# Nanobody design against a bacterial PTS fructose transporter subunit IIB

Target, PTS fructose transporter subunit IIB: MKIVGVTSCPSGVAHTYMAAEALQNAGEEKGYEVHIETQGAGGADNTLTVEQIADADYVVLTNDTSIRGIQRFKGKKVIELSSTVIIEKSGALMNKLAKM

Starting nanobody (residues numbered sequentially along the chain): QVQLQESGGGLVQAGGSLRLSCAASGGDFSKYDFGWFRQAPGKEREFVAASIPKGGSIYYADSVRGRFTISRDNAKNTVYLEMNSLKPEDTAVYYCAADPIKIPRPDDPDSWLFWGQGTQVTVSS

In silico complex, binder last:
Amino acid sequence: MKIVGVTSCPSGVAHTYMAAEALQNAGEEKGYEVHIETQGAGGADNTLTVEQIADADYVVLTNDTSIRGIQRFKGKKVIELSSTVIIEKSGALMNKLAKM
Amino acid sequence: QVQLQESGGGLVQAGGSLRLSCAASGGDFSKYDFGWFRQAPGKEREFVAASIPKGGSIYYADSVRGRFTISRDNAKNTVYLEMNSLKPEDTAVYYCAADPIKIPRPDDPDSWLFWGQGTQVTVSS
């Protein structure tokens, strides 16, 4: 299972990075390959490559604020959740994806 | 994101009826799959019923088929479980579940991301 994601929040600080960490940890616990781009106040980190996006089985995006470059995910299986839900329920999300 | 609040539980005699309500807020109600689960003391959470709006599919556990009815009221953003011919075996905490993503196995609790806090149903003999 290959997961890519983009996290962003209105302040571009705590929730952006907490959601990215939650997805990374939950996906790794399931044995998934996980790549998360953060779009924080100072710009993007871990910008997803074309190959990572093309190979992904699912794309997880925060919906707290707009995601730069969302067109990269056209045609992908996109899941949109708030950063708070991702922080609280990333384990449940990864369990669900295993069964889809 | 969706929040769920169950109500309508209580004490009822065997053979009686109850209607549970699950009020949903914080999302587009029409796009969510909804389900009911229950958990008796010392047992795992078990599937009761599901309403899947895509395709109009409705599912029931065999133990409740013909006695329970799941329904929706889009105007009130509420899902119902009408429970008739209640038995002591129906005693449990009843949970509403919701999901905005495809449900591959509605009878599996792991298929569902969002849960209410539950309402107690007690059926006396």

All structures and effects described here came from computation, and none was measured in an experiment.

## CDR3 at the target's helical lysines

The first mutant combined D108F and D110Y in CDR3 and was predicted to bind more weakly than the starting design. Both aspartates had formed salt bridges with target K99, and D110 had also packed against it. With aromatic rings in their place, the complex could not be modelled reliably, plausibly because the lysine had lost both of its charged partners.

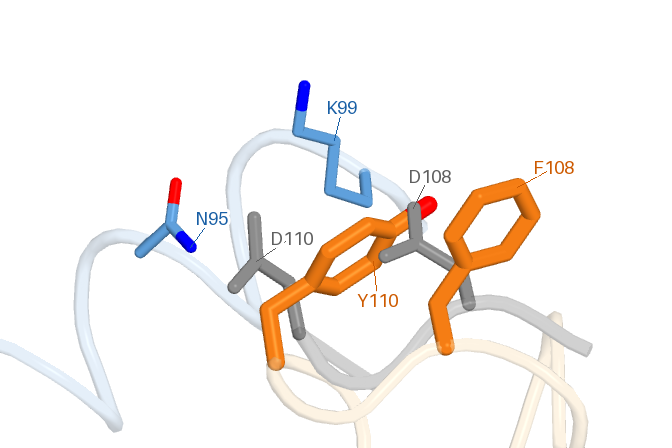
Binder changes D108F and D110Y near target N95 and K99, with old side chains in gray, new ones in orange and target residues in blue. Throughout, dashed lines are the polar contacts of just the one model drawn; the discussion ignores those that don't recur across predictions.

D99E with D108N was also expected to reduce affinity. Binder D99 had paired with target K96, and D108 with target K99. Glutamate kept the charge but lengthened the side chain, while asparagine kept the size but removed the charge. No dependable binding mode emerged, and either change could have been responsible.

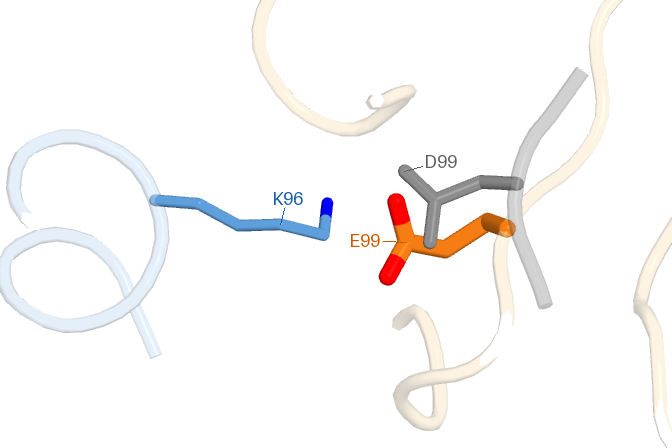
Binder change D99E beside target K96.

For L113W, the result was a predicted loss. This CDR3 leucine had rested on target A92, L93 and K96, with a backbone hydrogen bond to K89. The tryptophan mutant could not be placed with confidence, which suggested that the ring was too bulky for this helical surface.

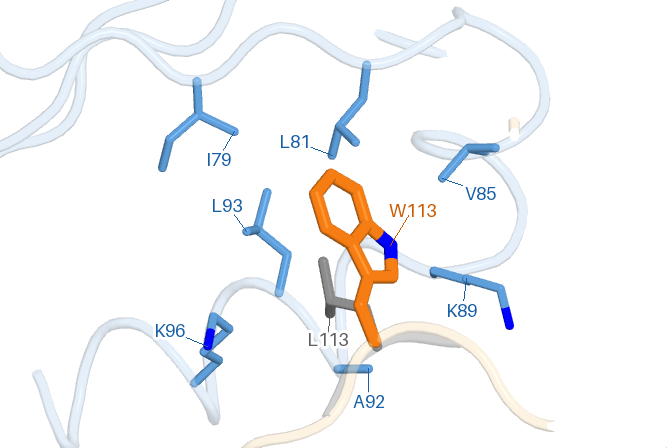
Binder change L113W, overlaid on the earlier design's pose, among target I79, L81, V85, K89, A92, L93 and K96.

The CDR3 pair K102S and F114D was inferior by the score. K102 had made a backbone hydrogen bond to target K96, and F114 had packed against target V85 and K89. Serine could in principle keep a backbone bond, so trading a nonpolar ring for a charge next to V85 seemed the likelier cause. However, the pose was uncertain and the two changes were not separated.

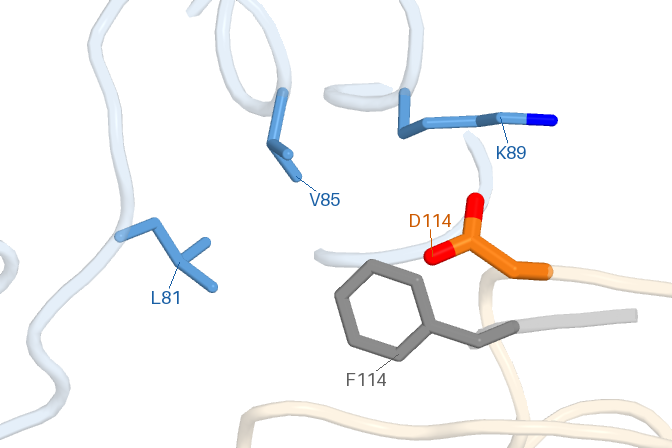
Binder change F114D near target L81, V85 and K89.

A mutant carrying D110Q and L113A was expected to be a weaker binder. Glutamine removed the charge that had paired with target K99, and alanine removed most of the side chain that had covered target A92 and L93. Either could have loosened the interface, though the model was too uncertain to show how. The starting design remained the current lead.

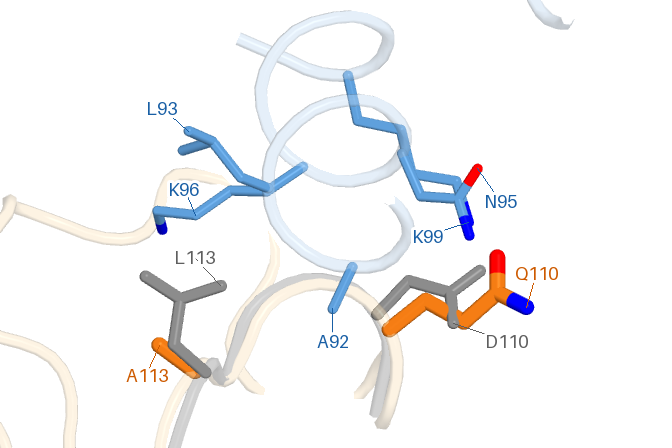
Binder changes L113A and D110Q, overlaid on the earlier design's pose, near target A92, L93, N95, K96 and K99.

## CDR2 and the edge of the CDR3 contact

P53I in CDR2 together with I103V in CDR3 gave a large predicted gain. Position 53 made no consistent contact with the target before or after, and position 103 only grazed target K96 as either residue. The differences appeared elsewhere: binder L113 gained packing against target L81 and K89, while binder P104 lost its packing on target M100. Removing a proline and trimming a side chain may have let the loops settle differently, but the contacts at the changed positions did not explain the gain. Both changes were carried forward in the current lead.

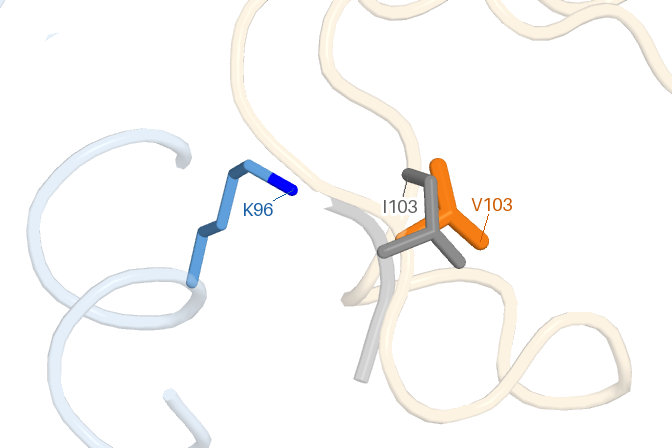
Binder change I103V beside target K96.

## CDR3 along the target's helix and strand

K102Y with L113M was predicted to bind much more weakly than the current lead. K102 had supplied a backbone hydrogen bond to target K96, and L113 now sat against target L81, K89, A92 and L93. Methionine is hydrophobic but longer and more flexible than leucine, and tyrosine added a bulky ring. The mutant had no reliable pose to show which mattered.

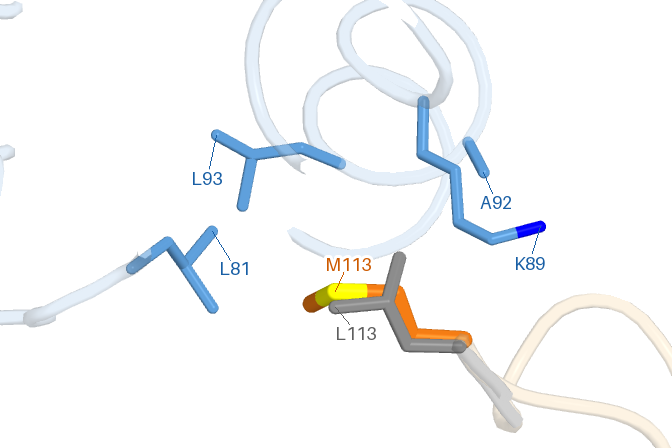
Binder change L113M among target L81, K89, A92 and L93.

Combining I101K and D110I was expected to reduce affinity sharply. I101, in CDR3, had packed on target I79, K96 and M100, and D110 had formed a salt bridge with target K99. The mutant put a positive charge at a largely nonpolar contact beside a target lysine and removed an acid from a charge pair. Both looked chemically unfavorable, and no binding mode could be assigned with confidence.

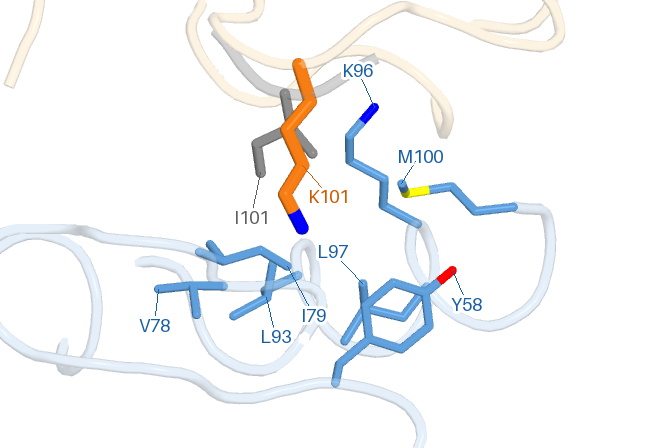
Binder change I101K, overlaid on the earlier design's pose, among target Y58, V78, I79, L93, K96, L97 and M100.

The CDR3 changes P100H and K102E were expected to enhance affinity. Binder P100 had made no lasting contact, whereas histidine formed a hydrogen bond to the backbone of E80 in the target's strand. E102 kept the backbone bond to target K96, and binder P104 regained its packing on target M100. The charge reversal at 102 may have suited the lysine-rich surface, although no new salt bridge appeared. Neither change could be credited alone, and both entered the current lead.

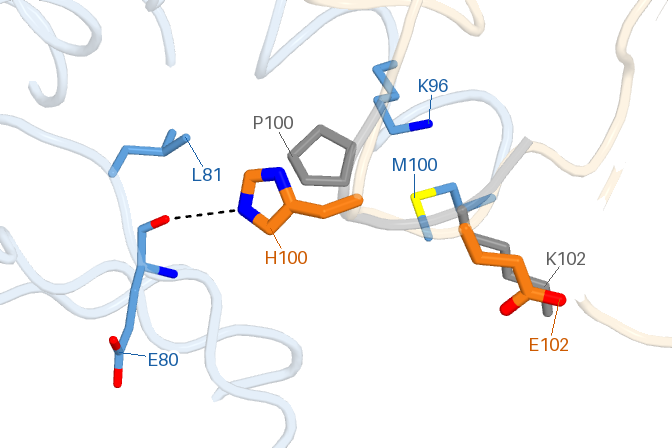
Binder changes K102E and P100H near target E80, L81, K96 and M100.

With E102D and P104T, predicted affinity was essentially unchanged. The shorter acid at 102 preserved the backbone bond to target K96. Proline at 104 had packed on target M100, while threonine only brushed target K99 and M100, and binder I101 gained a backbone hydrogen bond to K96. These differences may have been minor or may have offset one another. The current lead was kept.

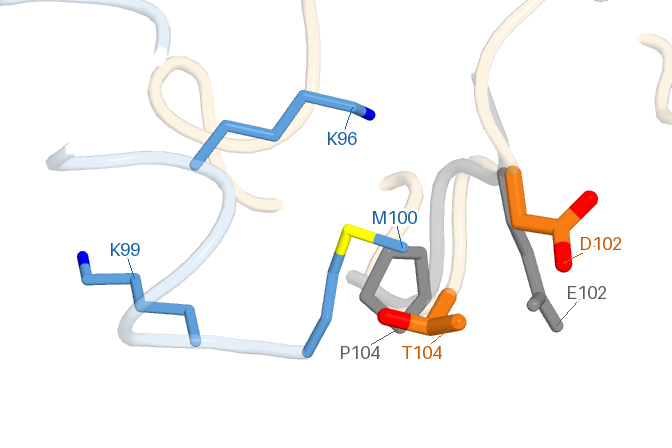
Binder changes E102D and P104T near target K96, K99 and M100.

L113P with F114W produced a large predicted loss. L113 had packed on target L81, K89, A92 and L93 and made a backbone hydrogen bond to K89, while F114 had covered target L81, V85 and K89. Proline lacks an amide hydrogen and restricts the backbone, and tryptophan needs more room than phenylalanine. Either might have disturbed this patch, but the modelled complex was too uncertain to tell.

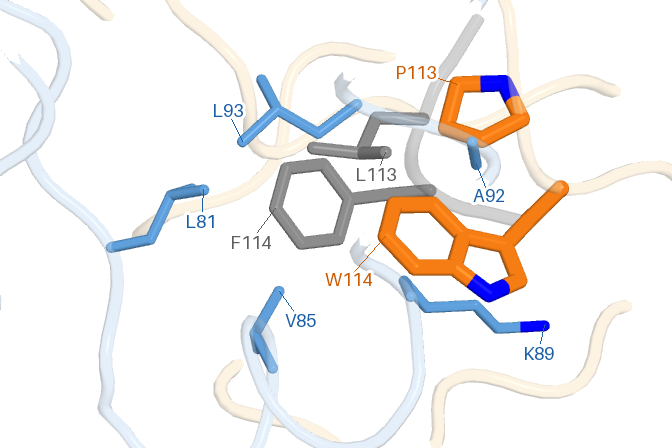
Binder changes L113P and F114W near target L81, V85, K89, A92 and L93.

The single change P104V was predicted to bind more tightly. Valine touched target M100 only lightly where proline had packed against it, but binder I101 gained a backbone hydrogen bond to target K96. Releasing the proline's constraint may have helped the loop approach the target. The same bond had appeared in the threonine mutant without a net gain, so it was probably not the whole explanation. V104 became part of the current lead.

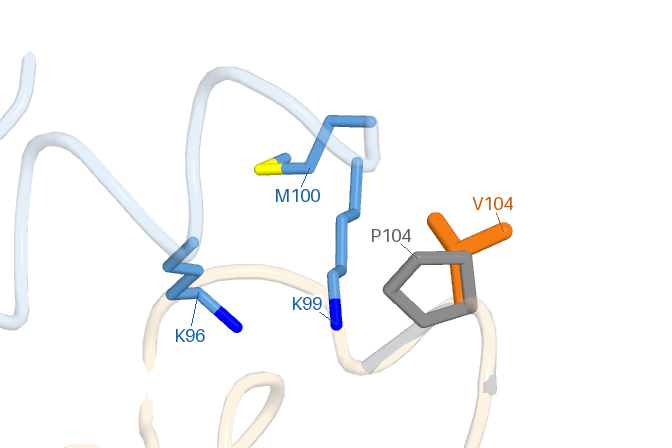
Binder change P104V near target K96, K99 and M100.

E102W was far inferior by the score. Tryptophan kept the backbone bond to target K96 and added packing on target Y58, K77, I79 and M100, while binder R105 came to rest against target K99. However, binder I101 lost both its backbone bond to K96 and its packing on M100, and binder F114 lost contact with target L81. The ring appeared to make its new contacts by displacing more valuable ones, and losing the negative charge may have added to the cost.

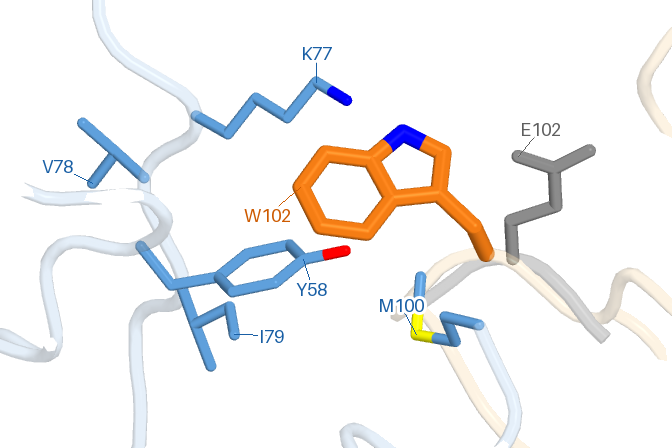
Binder change E102W among target Y58, K77, V78, I79 and M100.

The mutant with D99N and L113W was expected to be a much weaker binder. Asparagine removed the charge behind binder D99's salt bridge with target K96. Tryptophan replaced a leucine that had fitted against target L81, A92 and L93, and no trustworthy pose was found. Because L113W alone had already been unfavorable in the starting design, this result said little about D99N itself.

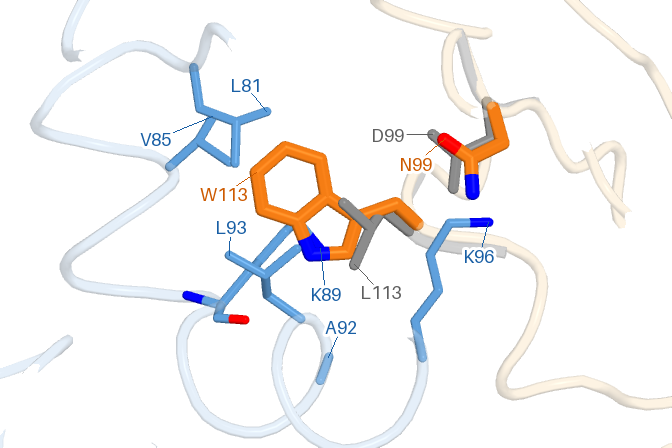
Binder changes L113W and D99N, overlaid on the earlier design's pose, near target L81, V85, K89, A92, L93 and K96.

I101L and E102T together were expected to reduce affinity substantially. Leucine still packed on target I79 and K96 but lacked the isoleucine's contact with M100 and its backbone bond to K96. T102 kept its own backbone bond to K96. Elsewhere, the binder lost the hydrogen bonds from H100 to target E80 and from L113 to target K89, along with F114's packing on target L81. The altered branching at 101, the lost charge at 102, or both, seemed to have shifted much of CDR3.

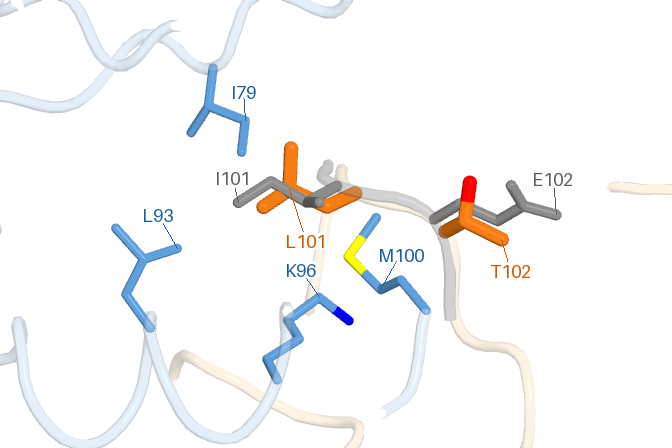
Binder changes I101L and E102T near target I79, L93, K96 and M100.

## The charge pair at target K99

D110Y on its own led to a large predicted loss. Tyrosine still packed against target K99 but could not form the aspartate's salt bridge, and new packing between binder V104 and target M100 did not compensate. This pointed to the charge as the important feature at 110, consistent with the earlier paired mutants that had placed tyrosine, glutamine or isoleucine there.

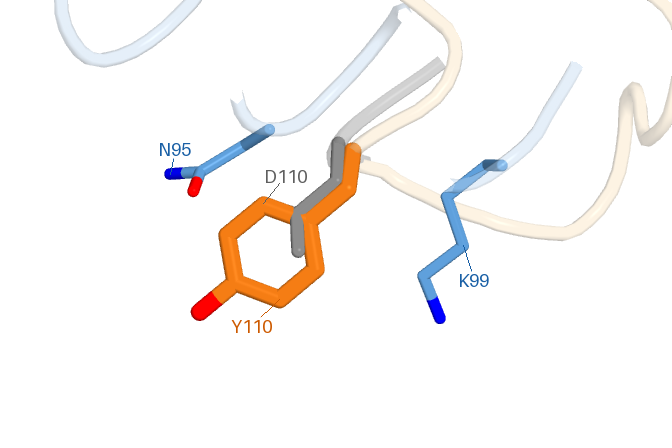
Binder change D110Y near target N95 and K99.

## The resulting design and the target's preferences

The best design overall carried P53I, P100H, K102E, I103V and P104V. Its interface was modelled with confidence, and it was predicted to bind much more tightly than the starting nanobody.

Final sequence: QVQLQESGGGLVQAGGSLRLSCAASGGDFSKYDFGWFRQAPGKEREFVAASIIKGGSIYYADSVRGRFTISRDNAKNTVYLEMNSLKPEDTAVYYCAADHIEVVRPDDPDSWLFWGQGTQVTVSS

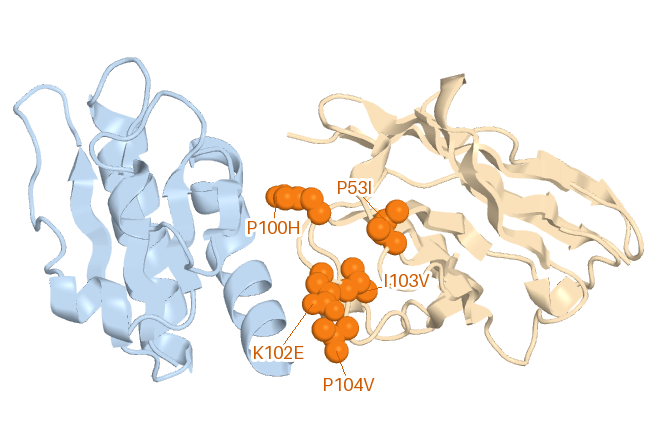
The whole final complex, with the target in pale blue, the binder in pale orange and the side chains that differ from the start as orange spheres.

The predictions favored a CDR3 that combined acidic partners for the target's lysines with closely fitted hydrophobic side chains. Binder D99 paired with target K96, and D108 and D110 with target K99. The case for aspartate was clearest at 110, since 99 and 108 were changed only alongside other positions. Target K96 also took part in backbone hydrogen bonds with binder residues 101, 102 and 111.

For packing, the models favored isoleucine at binder 101 against target I79 and M100, leucine at 113 against L81, A92 and L93, and phenylalanine at 114 against L81, V85 and K89. Framework residue Q1 added contact with target L81, S82 and V85. Every mutant that altered 101, 113 or 114 was a predicted loss, although only L113W was tested alone.

The predicted gains came at neighboring or non-contacting positions: histidine at 100 reaching the backbone of target E80 together with an acid at 102, valine at 104, and the I53 and V103 pair. Each of these steps replaced a proline and left the main packing residues and salt bridges in place. The predictions argued against neutralizing D110, putting tryptophan at 102 or 113, and adding contacts at the expense of those that already held the loop against the target.